# Designing a nanobody against the antitoxin HicB

The target is the antitoxin HicB from an Actinomycetes bacterium, possibly just one domain of it. The binding site spans strands, a helix and adjoining loops, mixing hydrophobic and charged side chains.

Target sequence: MVEVVERKTYHVDAYQDDKWWVLQVQEMPNAISQVKSLDQADEWIREAINIVSDEPEDSFDVVIIPVVGEELEAALAEAREFAAELDQFQQRMARMSRSVVHELSKLNIKGKDIAAILKVSPQRVSQLLKGNK

Starting nanobody: EVQLVESGGGLVQAGESLRLSCAASGSTDDQESVGWYRQPPGKQREGVAAIQGNDYTIYAESVKGRFAISKANAKNTVYLQMNSLRPEDTAVYYCKVMDKSGQYWGQGTQVTVSS

Structure prediction before any mutation:
């Protein structure tokens, strides 16, 4: 019998303690490790998870979450929130532009003129039409 | 280049103890994971215990409370103390070292626990 198993994601908090980053798996409290550099965190914590749970190291995903102190965390959270808002505005603008380009195309307005109307490149108009057709 | 030599395996009765040693030679980084894996007969290799970073120890649930990993930094040697051995602990035990340059494995030492 073949069992379909959902791929787990483990969330790993990385706390700075002197010259070390202490890695704590949120979903697995007894999987704790230490590394001197965050670029090694993924490999080390996968070994820890494998030993504790007997899950193969390549059978799950790992997200490393550096924890950098309350004041800096607040600033980082605010910056991430603004970046997310910017991304949402950019996605909304792209959807609106795509809708307008599609409607102008239905009126048999050529791509060159559509570009002039929207003040974007003809290449951008072509990209927007590709996403609708 | 890291070379690993395991020793201390053998045949014992259930309930007895064994101590495995792993001697490392060559240069090792100050950021390393040193541990023990085992391969039971007809099964996949599985993790047993490791020391990562600055003496943090990790154990498989099946051996927690019975096995103890330790190291002697002056001798570049890691030990696995195996107490209250059970027939299901029968396996080839491998030493593993992981550092920035890669993963290194020993040749293995057989541990057999008879009932």
């Amino acid at each position: 019998m073949v069992e379909v198993v959902e791929r787990k994601t483990y969330h790993v908090d990385a706390y700075q303690d002197d010259k070390w980053w202490v890695l704590q798996v949120q979903e697995m409290p007894n999987a704790i490790s230490q590394v001197k550099s965050l670029d090694q965190a993924d490999e080390w914590i996968r070994e820890a998870i494998n030993i504790v749970s007997d899950e193969p190291e390549d059978s799950f995903d790992v997200v490393i979450i550096p924890v950098v102190g309350e004041e800096l965390e607040a600033a980082l959270a605010e910056a991430r929130e603004f970046a997310a808002e910017l991304d949402q505005f950019q996605q909304r603008m792209a959807r609106m532009s795509r809708s307008v380009v599609h409607e102008l195309s239905k009126l048999n307005i050529k791509g060159k003129d559509i570009a002039a109307i929207l003040k974007v490149s003809p290449q951008r108009v072509s990209q927007l039409l590709k996403g609708n057709k | 280049e890291v070379q690993l030599v395991e020793s201390g395996g053998g045949l014992v009765q259930a309930g007895e103890s064994l101590r495995l040693s792993c001697a490392a030679s060559g240069s090792t980084d100050d950021q390393e994971s040193v541990g023990w894996y085992r391969q039971p007969p007809g099964k996949q290799r599985e993790g047993v215990a490791a020391i990562q970073g600055n003496d943090y120890t990790i154990y498989a649930e099946s051996v927690k409370g019975r096995f103890a990993i330790s190291k002697a930094n002056a001798k570049n040697t890691v030990y696995l103390q195996m107490n209250s051995l059970r027939p299901e602990d029968t396996a080839v035990y491998y030493c593993k070292v992981m550092d920035k340059s890669g993963q290194y494995w020993g040749q293995g030492t057989q541990v057999t626990v008879s009932s």

All structures and binding effects here are computed predictions, not laboratory findings. Numbering runs sequentially along each chain, without an antibody scheme. Each candidate makes substitutions in the best nanobody so far, called the template, and is compared with it.

## Candidate 1

Q: Framing CDR2, binder Ala50 grazes target Glu47 and Ile51, while Tyr59 grazes target Ile51 and Val52. Do Ala50 to Pro and Tyr59 to Asn give tighter, looser or unchanged binding?

A: Far looser, by prediction. No reliable pose emerges. Proline may disturb the strand supporting CDR2, but this pair cannot separate the two effects.

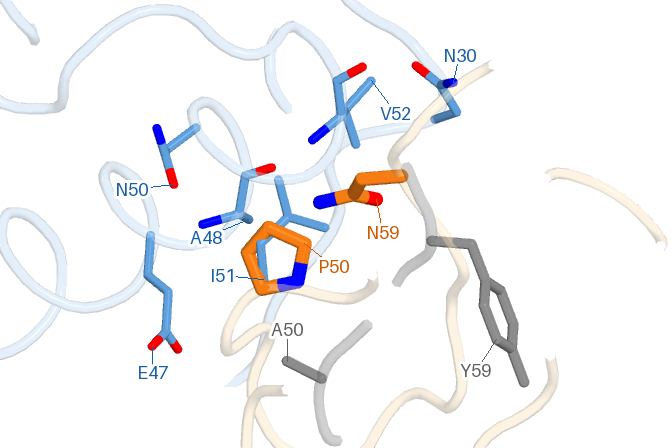
Ala50 to Pro and Tyr59 to Asn, overlaid on the template's pose near target Glu47, Ile51 and Val52, with old side chains gray, new ones orange and target residues blue. The close-ups each come from a single predicted structure, whose polar contacts are dashed; the description keeps to bonds found in a majority of the models.

## Candidate 2

Q: In CDR2, Asn54 rests on target Trp20, and its backbone hydrogen-bonds to target Gln34. Would you keep or drop Asn54 to Leu?

A: Keep it; predicted binding improves, and this becomes the template. Leucine retains both contacts, and binder Gln31 now also reaches Trp20. A hydrophobic side chain probably suits the tryptophan ring better.

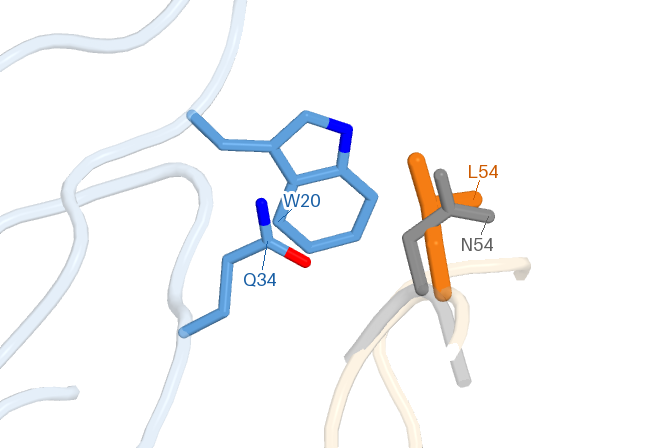
Asn54 to Leu beside target Trp20 and Gln34.

## Candidate 3

Q: CDR2's Gln52 hydrogen-bonds to target Ser33, Glu47 and the backbone of Trp44, against which it also lies. Is Gln52 to Thr better or worse?

A: Much worse in the model, which cannot place the binder confidently. Threonine is probably too short to span these partners.

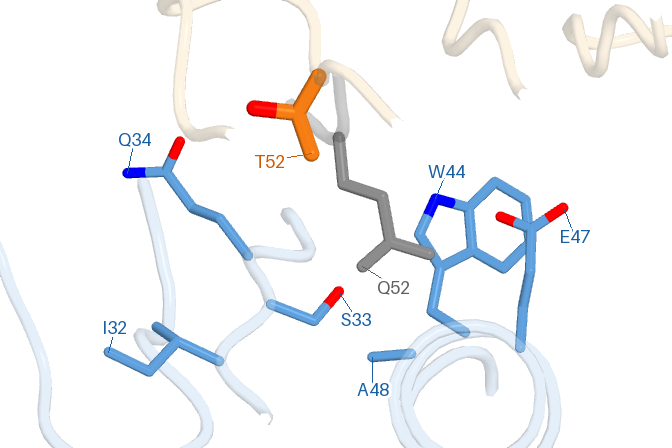
Gln52 to Thr, overlaid on the template's pose near target Ser33, Trp44 and Glu47.

## Candidate 4

Q: In CDR1, Asp30 forms a salt bridge with target Lys36. Gln31 touches target Trp20, Val35 and Lys36, hydrogen-bonding to the lysine's backbone. What is your verdict on Asp30 to Tyr with Gln31 to Val?

A: Predicted binding is far looser, with no trustworthy pose. Neither new side chain can make its predecessor's polar link, so either could be responsible.

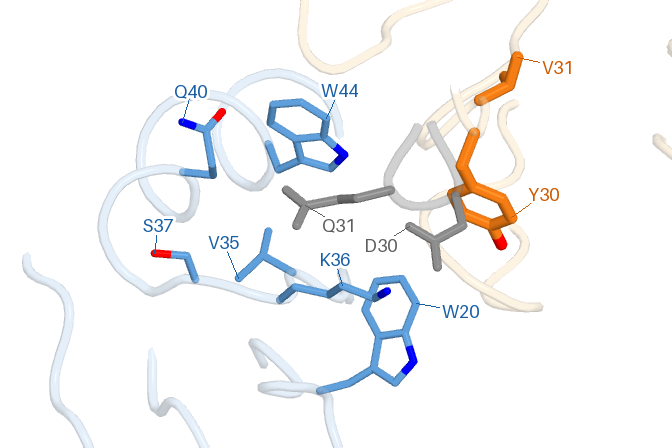
Asp30 to Tyr and Gln31 to Val, overlaid on the template's pose near target Trp20, Val35 and Lys36.

## Candidate 5

Q: Gln31 combines that packing with its hydrogen bond to the target backbone. Would you keep Gln31 to Ile alone?

A: Drop it; expected binding suffers badly, and the pose is uncertain. This position appears to need a polar tip, which isoleucine lacks.

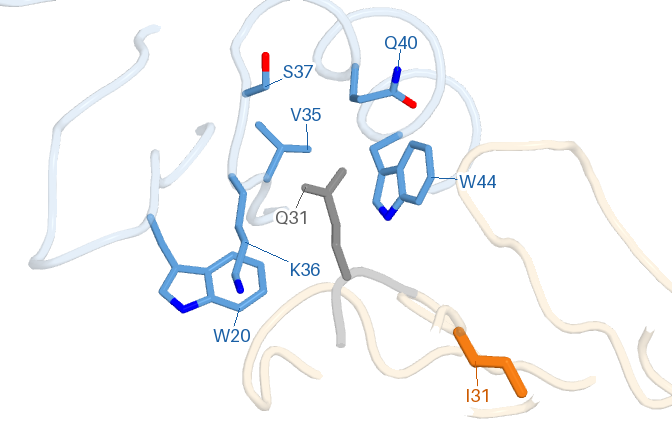
Gln31 to Ile, overlaid on the template's pose near target Trp20, Val35 and Lys36.

## Candidate 6

Q: Ala50 only brushes target Glu47 and Ile51. Is Ala50 to Pro, on its own, worth ordering?

A: No; modelled binding drops sharply, without a dependable pose. Proline alone thus suffices for a loss like candidate 1's, perhaps because it cannot donate the backbone hydrogen bond a strand needs.

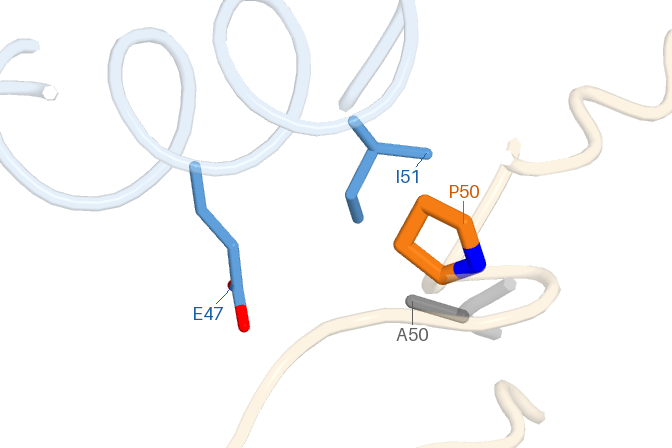
Ala50 to Pro near target Glu47 and Ile51.

## Candidate 7

Q: Binder Ser33, in CDR1, hydrogen-bonds to target Glu47. Is Ser33 to Thr tighter, looser or the same?

A: Much looser in the prediction, and no convincing complex forms. Threonine keeps the hydroxyl, so its extra methyl may crowd the space beside target Trp44.

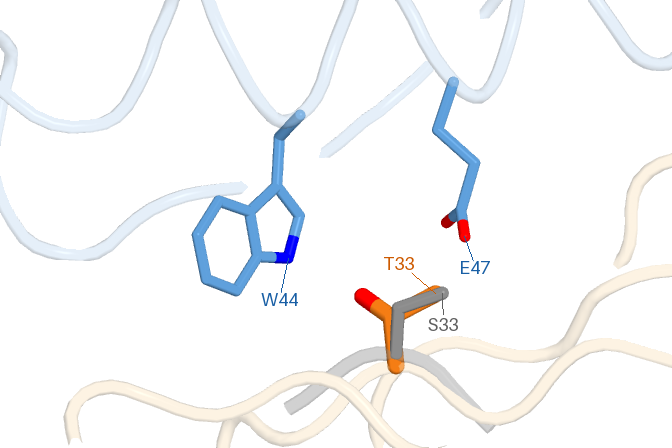
Ser33 to Thr, overlaid on the template's pose near target Trp44 and Glu47.

## Candidate 8

Q: In CDR2, Tyr56 lies against target Val22, Ile32 and Gln34, and Ile58 against target Ala48 and Ile51. Keep or drop Tyr56 to Trp with Ile58 to Trp?

A: Drop it; predicted binding suffers greatly. Trp56 retains the tyrosine's partners, while Trp58 leaves Ile51, spreads over target Ala31 to Ser33 and hydrogen-bonds to Ile32's backbone. Despite new links elsewhere, binder Gln52 loses its bonds to Trp44 and Glu47, and Leu54 leaves Trp20. The added bulk seems to displace the loop.

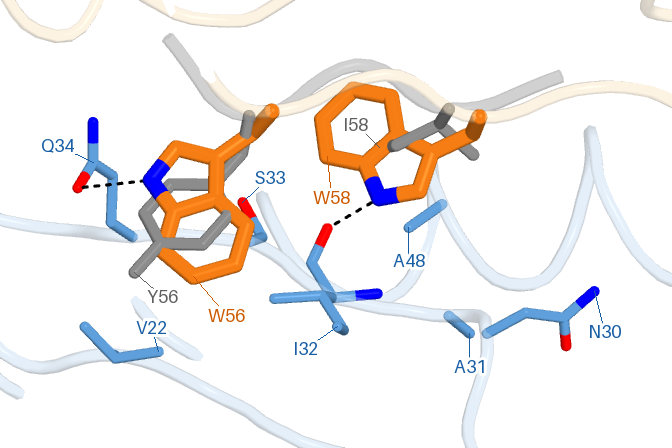
Tyr56 to Trp and Ile58 to Trp near target Val22, Ile32, Gln34 and Ala48.

## Candidate 9

Q: Gln31 holds the backbone of target Lys36, and Tyr56 covers target Val22, Ile32 and Gln34. Does Gln31 to Leu with Tyr56 to Arg bind better or worse?

A: Far worse, as computed, with no settled pose. Leucine removes the polar tip, and arginine brings charge to a largely hydrophobic patch; either may contribute.

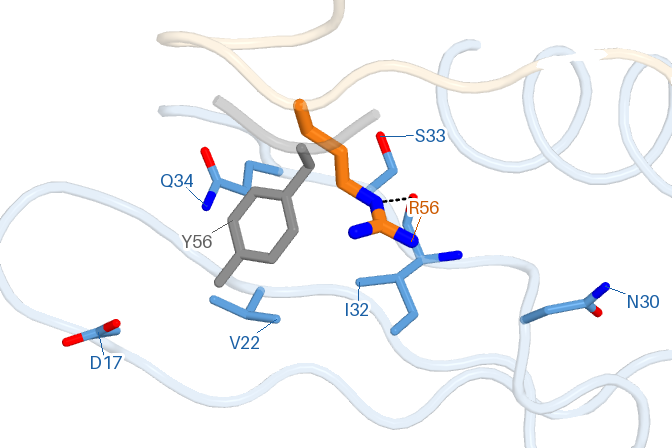
Tyr56 to Arg near target Val22, Ile32 and Gln34.

## Candidate 10

Q: Tyr56 sits on that same patch, while Tyr59 skims target Ile51 and Val52. What is your verdict on Tyr56 to Trp with Tyr59 to His?

A: Looser, the model predicts. Trp56 touches only Ile32, hydrogen-bonding to its backbone, and His59 remains peripheral. Framework Tyr37 loses contact with target Ile51. Reduced packing may explain the decline, though neither substitution is isolated.

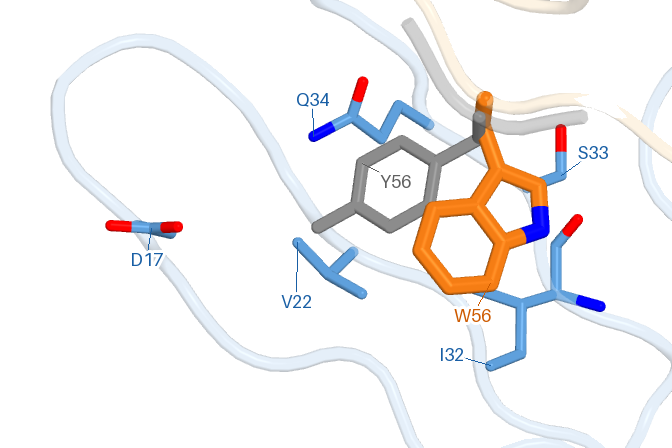
Tyr56 to Trp near target Val22, Ile32 and Gln34.

## Candidate 11

Q: CDR3's Gln103 makes only glancing contact with target Glu43. Would you keep Gln103 to Phe?

A: Drop it; expected binding falls steeply. Phenylalanine finds no consistent partner. It may suit this acidic edge poorly, but the contacts do not explain so large a loss.

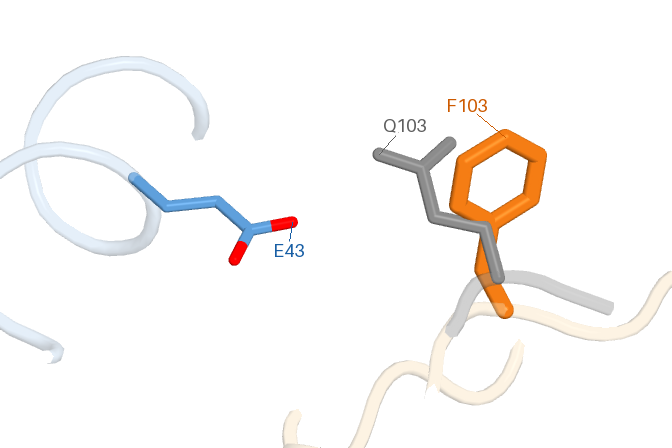
Gln103 to Phe near target Glu43.

## Candidate 12

Q: Binder Ser33 bonds to target Glu47, and Leu54 meets target Trp20 and Gln34. Should we order Ser33 to Asp with Leu54 to Thr?

A: No; predicted binding is much worse, and the placement unreliable. Aspartate could repel Glu47, and threonine offers Trp20 less hydrophobic surface. Their shares are unknown.

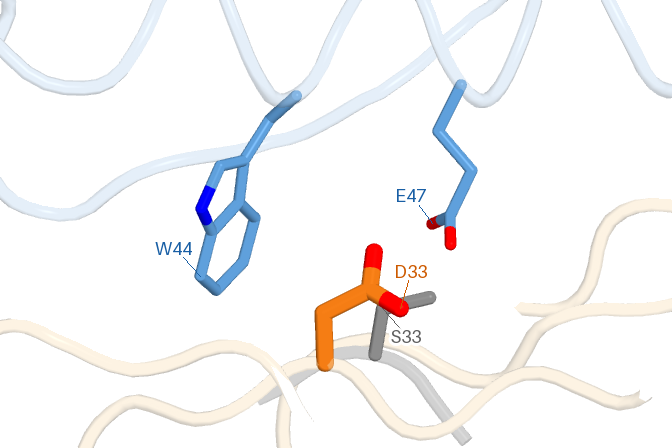
Ser33 to Asp near target Trp44 and Glu47.

## Candidate 13

Q: Gln31 contacts target Trp20, Val35 and Lys36, including the lysine's backbone. Is Gln31 to Asn tighter, looser or the same?

A: About the same in the model, so the template stays. Asparagine touches Lys36 and hydrogen-bonds to target Gln40 instead, while binder Tyr37 leaves Ile51. Keeping an amide plausibly explains why it is tolerated where isoleucine is not.

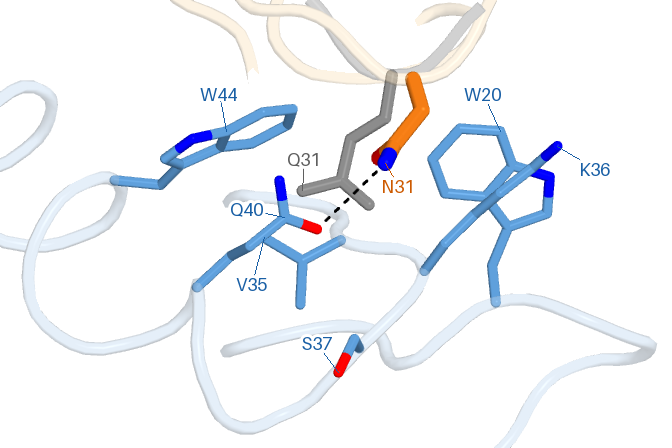
Gln31 to Asn near target Lys36 and Gln40.

## Candidate 14

Q: Asp30 pairs with target Lys36, and Gln103 grazes target Glu43. Keep or drop Asp30 to Glu with Gln103 to Arg?

A: Keep it; predicted binding improves, and both enter the template. Glu30 retains the salt bridge and adds packing against Lys36, while Arg103 bridges to target Glu43 and Glu57. Binder Ile58 gains target Ile32, although Tyr37 loses its bond to Glu47 and Gln52 leaves Trp44. Longer side chains with complementary charges probably help, but neither earns the credit alone.

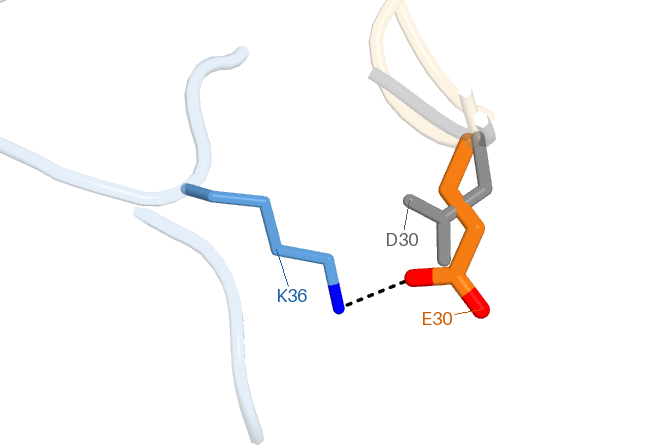
Asp30 to Glu beside target Lys36.

## Candidate 15

Q: CDR3's Lys100 rests against target Gln40. Is Lys100 to Asp better or worse?

A: Far worse, by prediction, even though aspartate hydrogen-bonds to Gln40. Reversing the charge probably disfavors the approach to a helix carrying target Glu43 and Glu47.

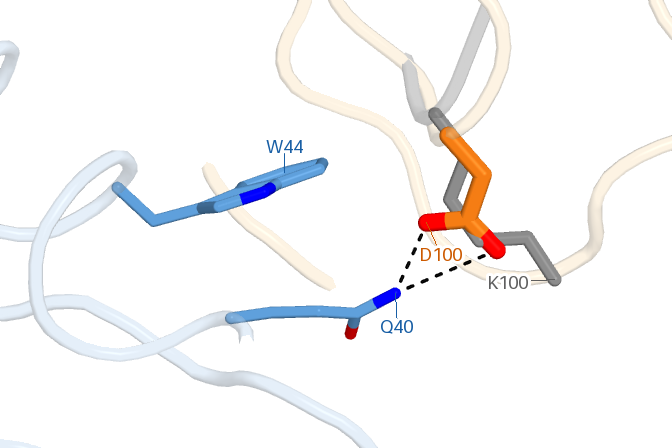
Lys100 to Asp near target Gln40 and Trp44.

## Candidate 16

Q: CDR2's Gly53 hardly reaches target Trp20 and Gln34. What is your verdict on Gly53 to Pro?

A: Tighter in the model, making this the template. Proline nestles against target Trp20, Gln34 and Trp44. Binder Gln52 gains a bond to Ile32's backbone and Leu54 packs against Gln34, while Tyr56 leaves Val22. The ring likely fills a gap and may stiffen the turn.

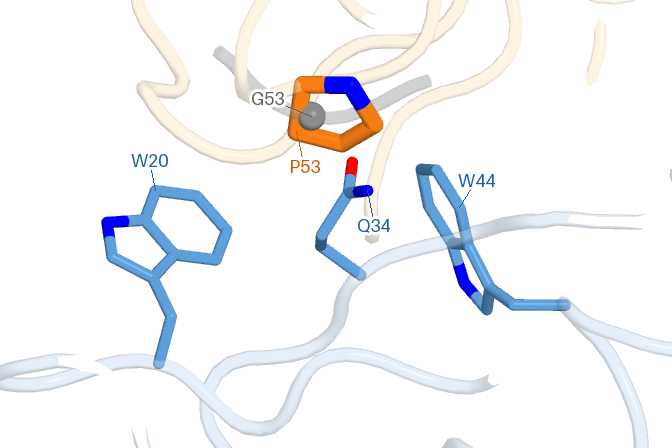
Gly53 to Pro among target Trp20, Gln34 and Trp44.

## Candidate 17

Q: Pro53 now contacts target Trp20, Gln34 and Trp44. Would you keep Pro53 to Asp?

A: Drop it; computed binding suffers heavily. Aspartate touches only Trp20. Binder Glu30 loses contacts with target Lys19 and Trp20, and Gln52 trades Ile32's backbone for Glu47. A charge probably fits poorly between the aromatic rings.

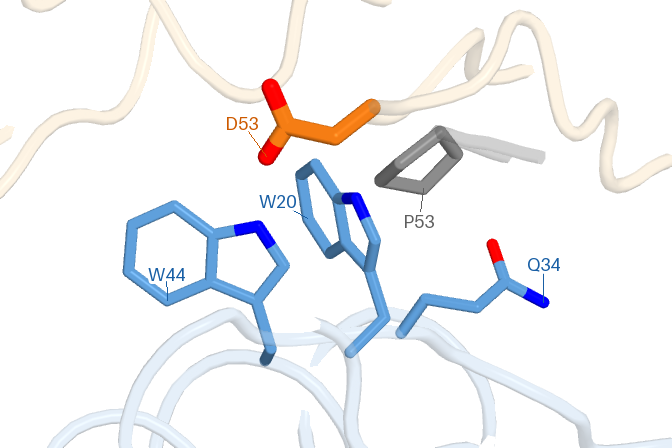
Pro53 to Asp among target Trp20, Gln34 and Trp44.

## Candidate 18

Q: Ile58 leans on target Ala48 and Ile51. Does Ile58 to Val bind better or worse?

A: Neither; predicted binding is about the same, and Ile58 stays. Valine keeps only Ile51, suggesting that the Ala48 contact is dispensable.

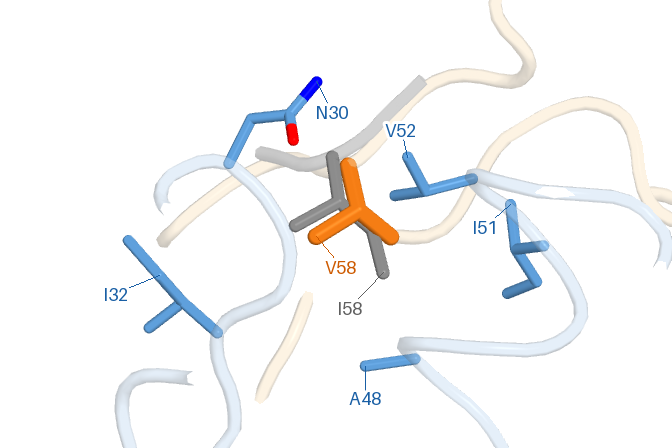
Ile58 to Val near target Ala48 and Ile51.

## What this target wants

The best design is candidate 16, carrying Asp30 to Glu, Gly53 to Pro, Asn54 to Leu and Gln103 to Arg. Its modelled interface is confident, and its predicted binding far exceeds the starting nanobody's.

Final nanobody: EVQLVESGGGLVQAGESLRLSCAASGSTDEQESVGWYRQPPGKQREGVAAIQPLDYTIYAESVKGRFAISKANAKNTVYLQMNSLRPEDTAVYYCKVMDKSGRYWGQGTQVTVSS

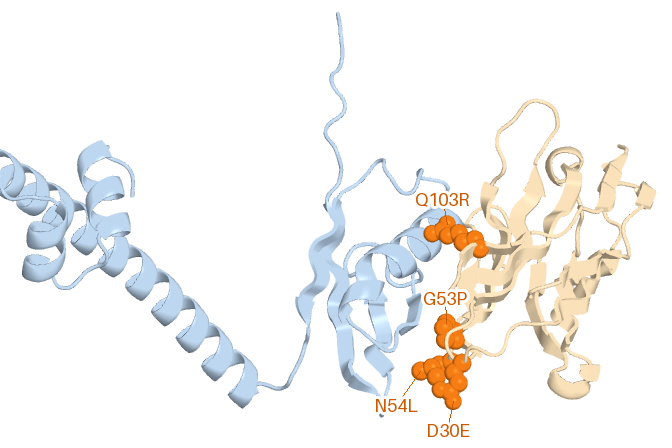
The final complex, with the target pale blue, the binder pale orange and side chains differing from the start as orange spheres.

The predictions favor compact hydrophobic packing from CDR2: Pro53 and Leu54 against target Trp20 and Gln34, Tyr56 on target Ile32, and isoleucine or valine at 58 against target Ile51. In CDR3, Met98 covers target Trp44, though it is never varied.

They also favor specific polar groups: an amide at binder position 31, a small serine at 33 facing target Glu47, and glutamine's reach at 52. Complementary charges surround these, with Glu30 meeting target Lys19 and Lys36, the untested Lys96 meeting target Glu47, and Arg103 meeting target Glu57. Lysine remains preferred at 100.

In the binder, the predictions argue against proline at 50, threonine at 33 or 52, hydrophobic replacements at 31, phenylalanine at 103, aspartate at 53 or 100, and paired tryptophans at 56 and 58.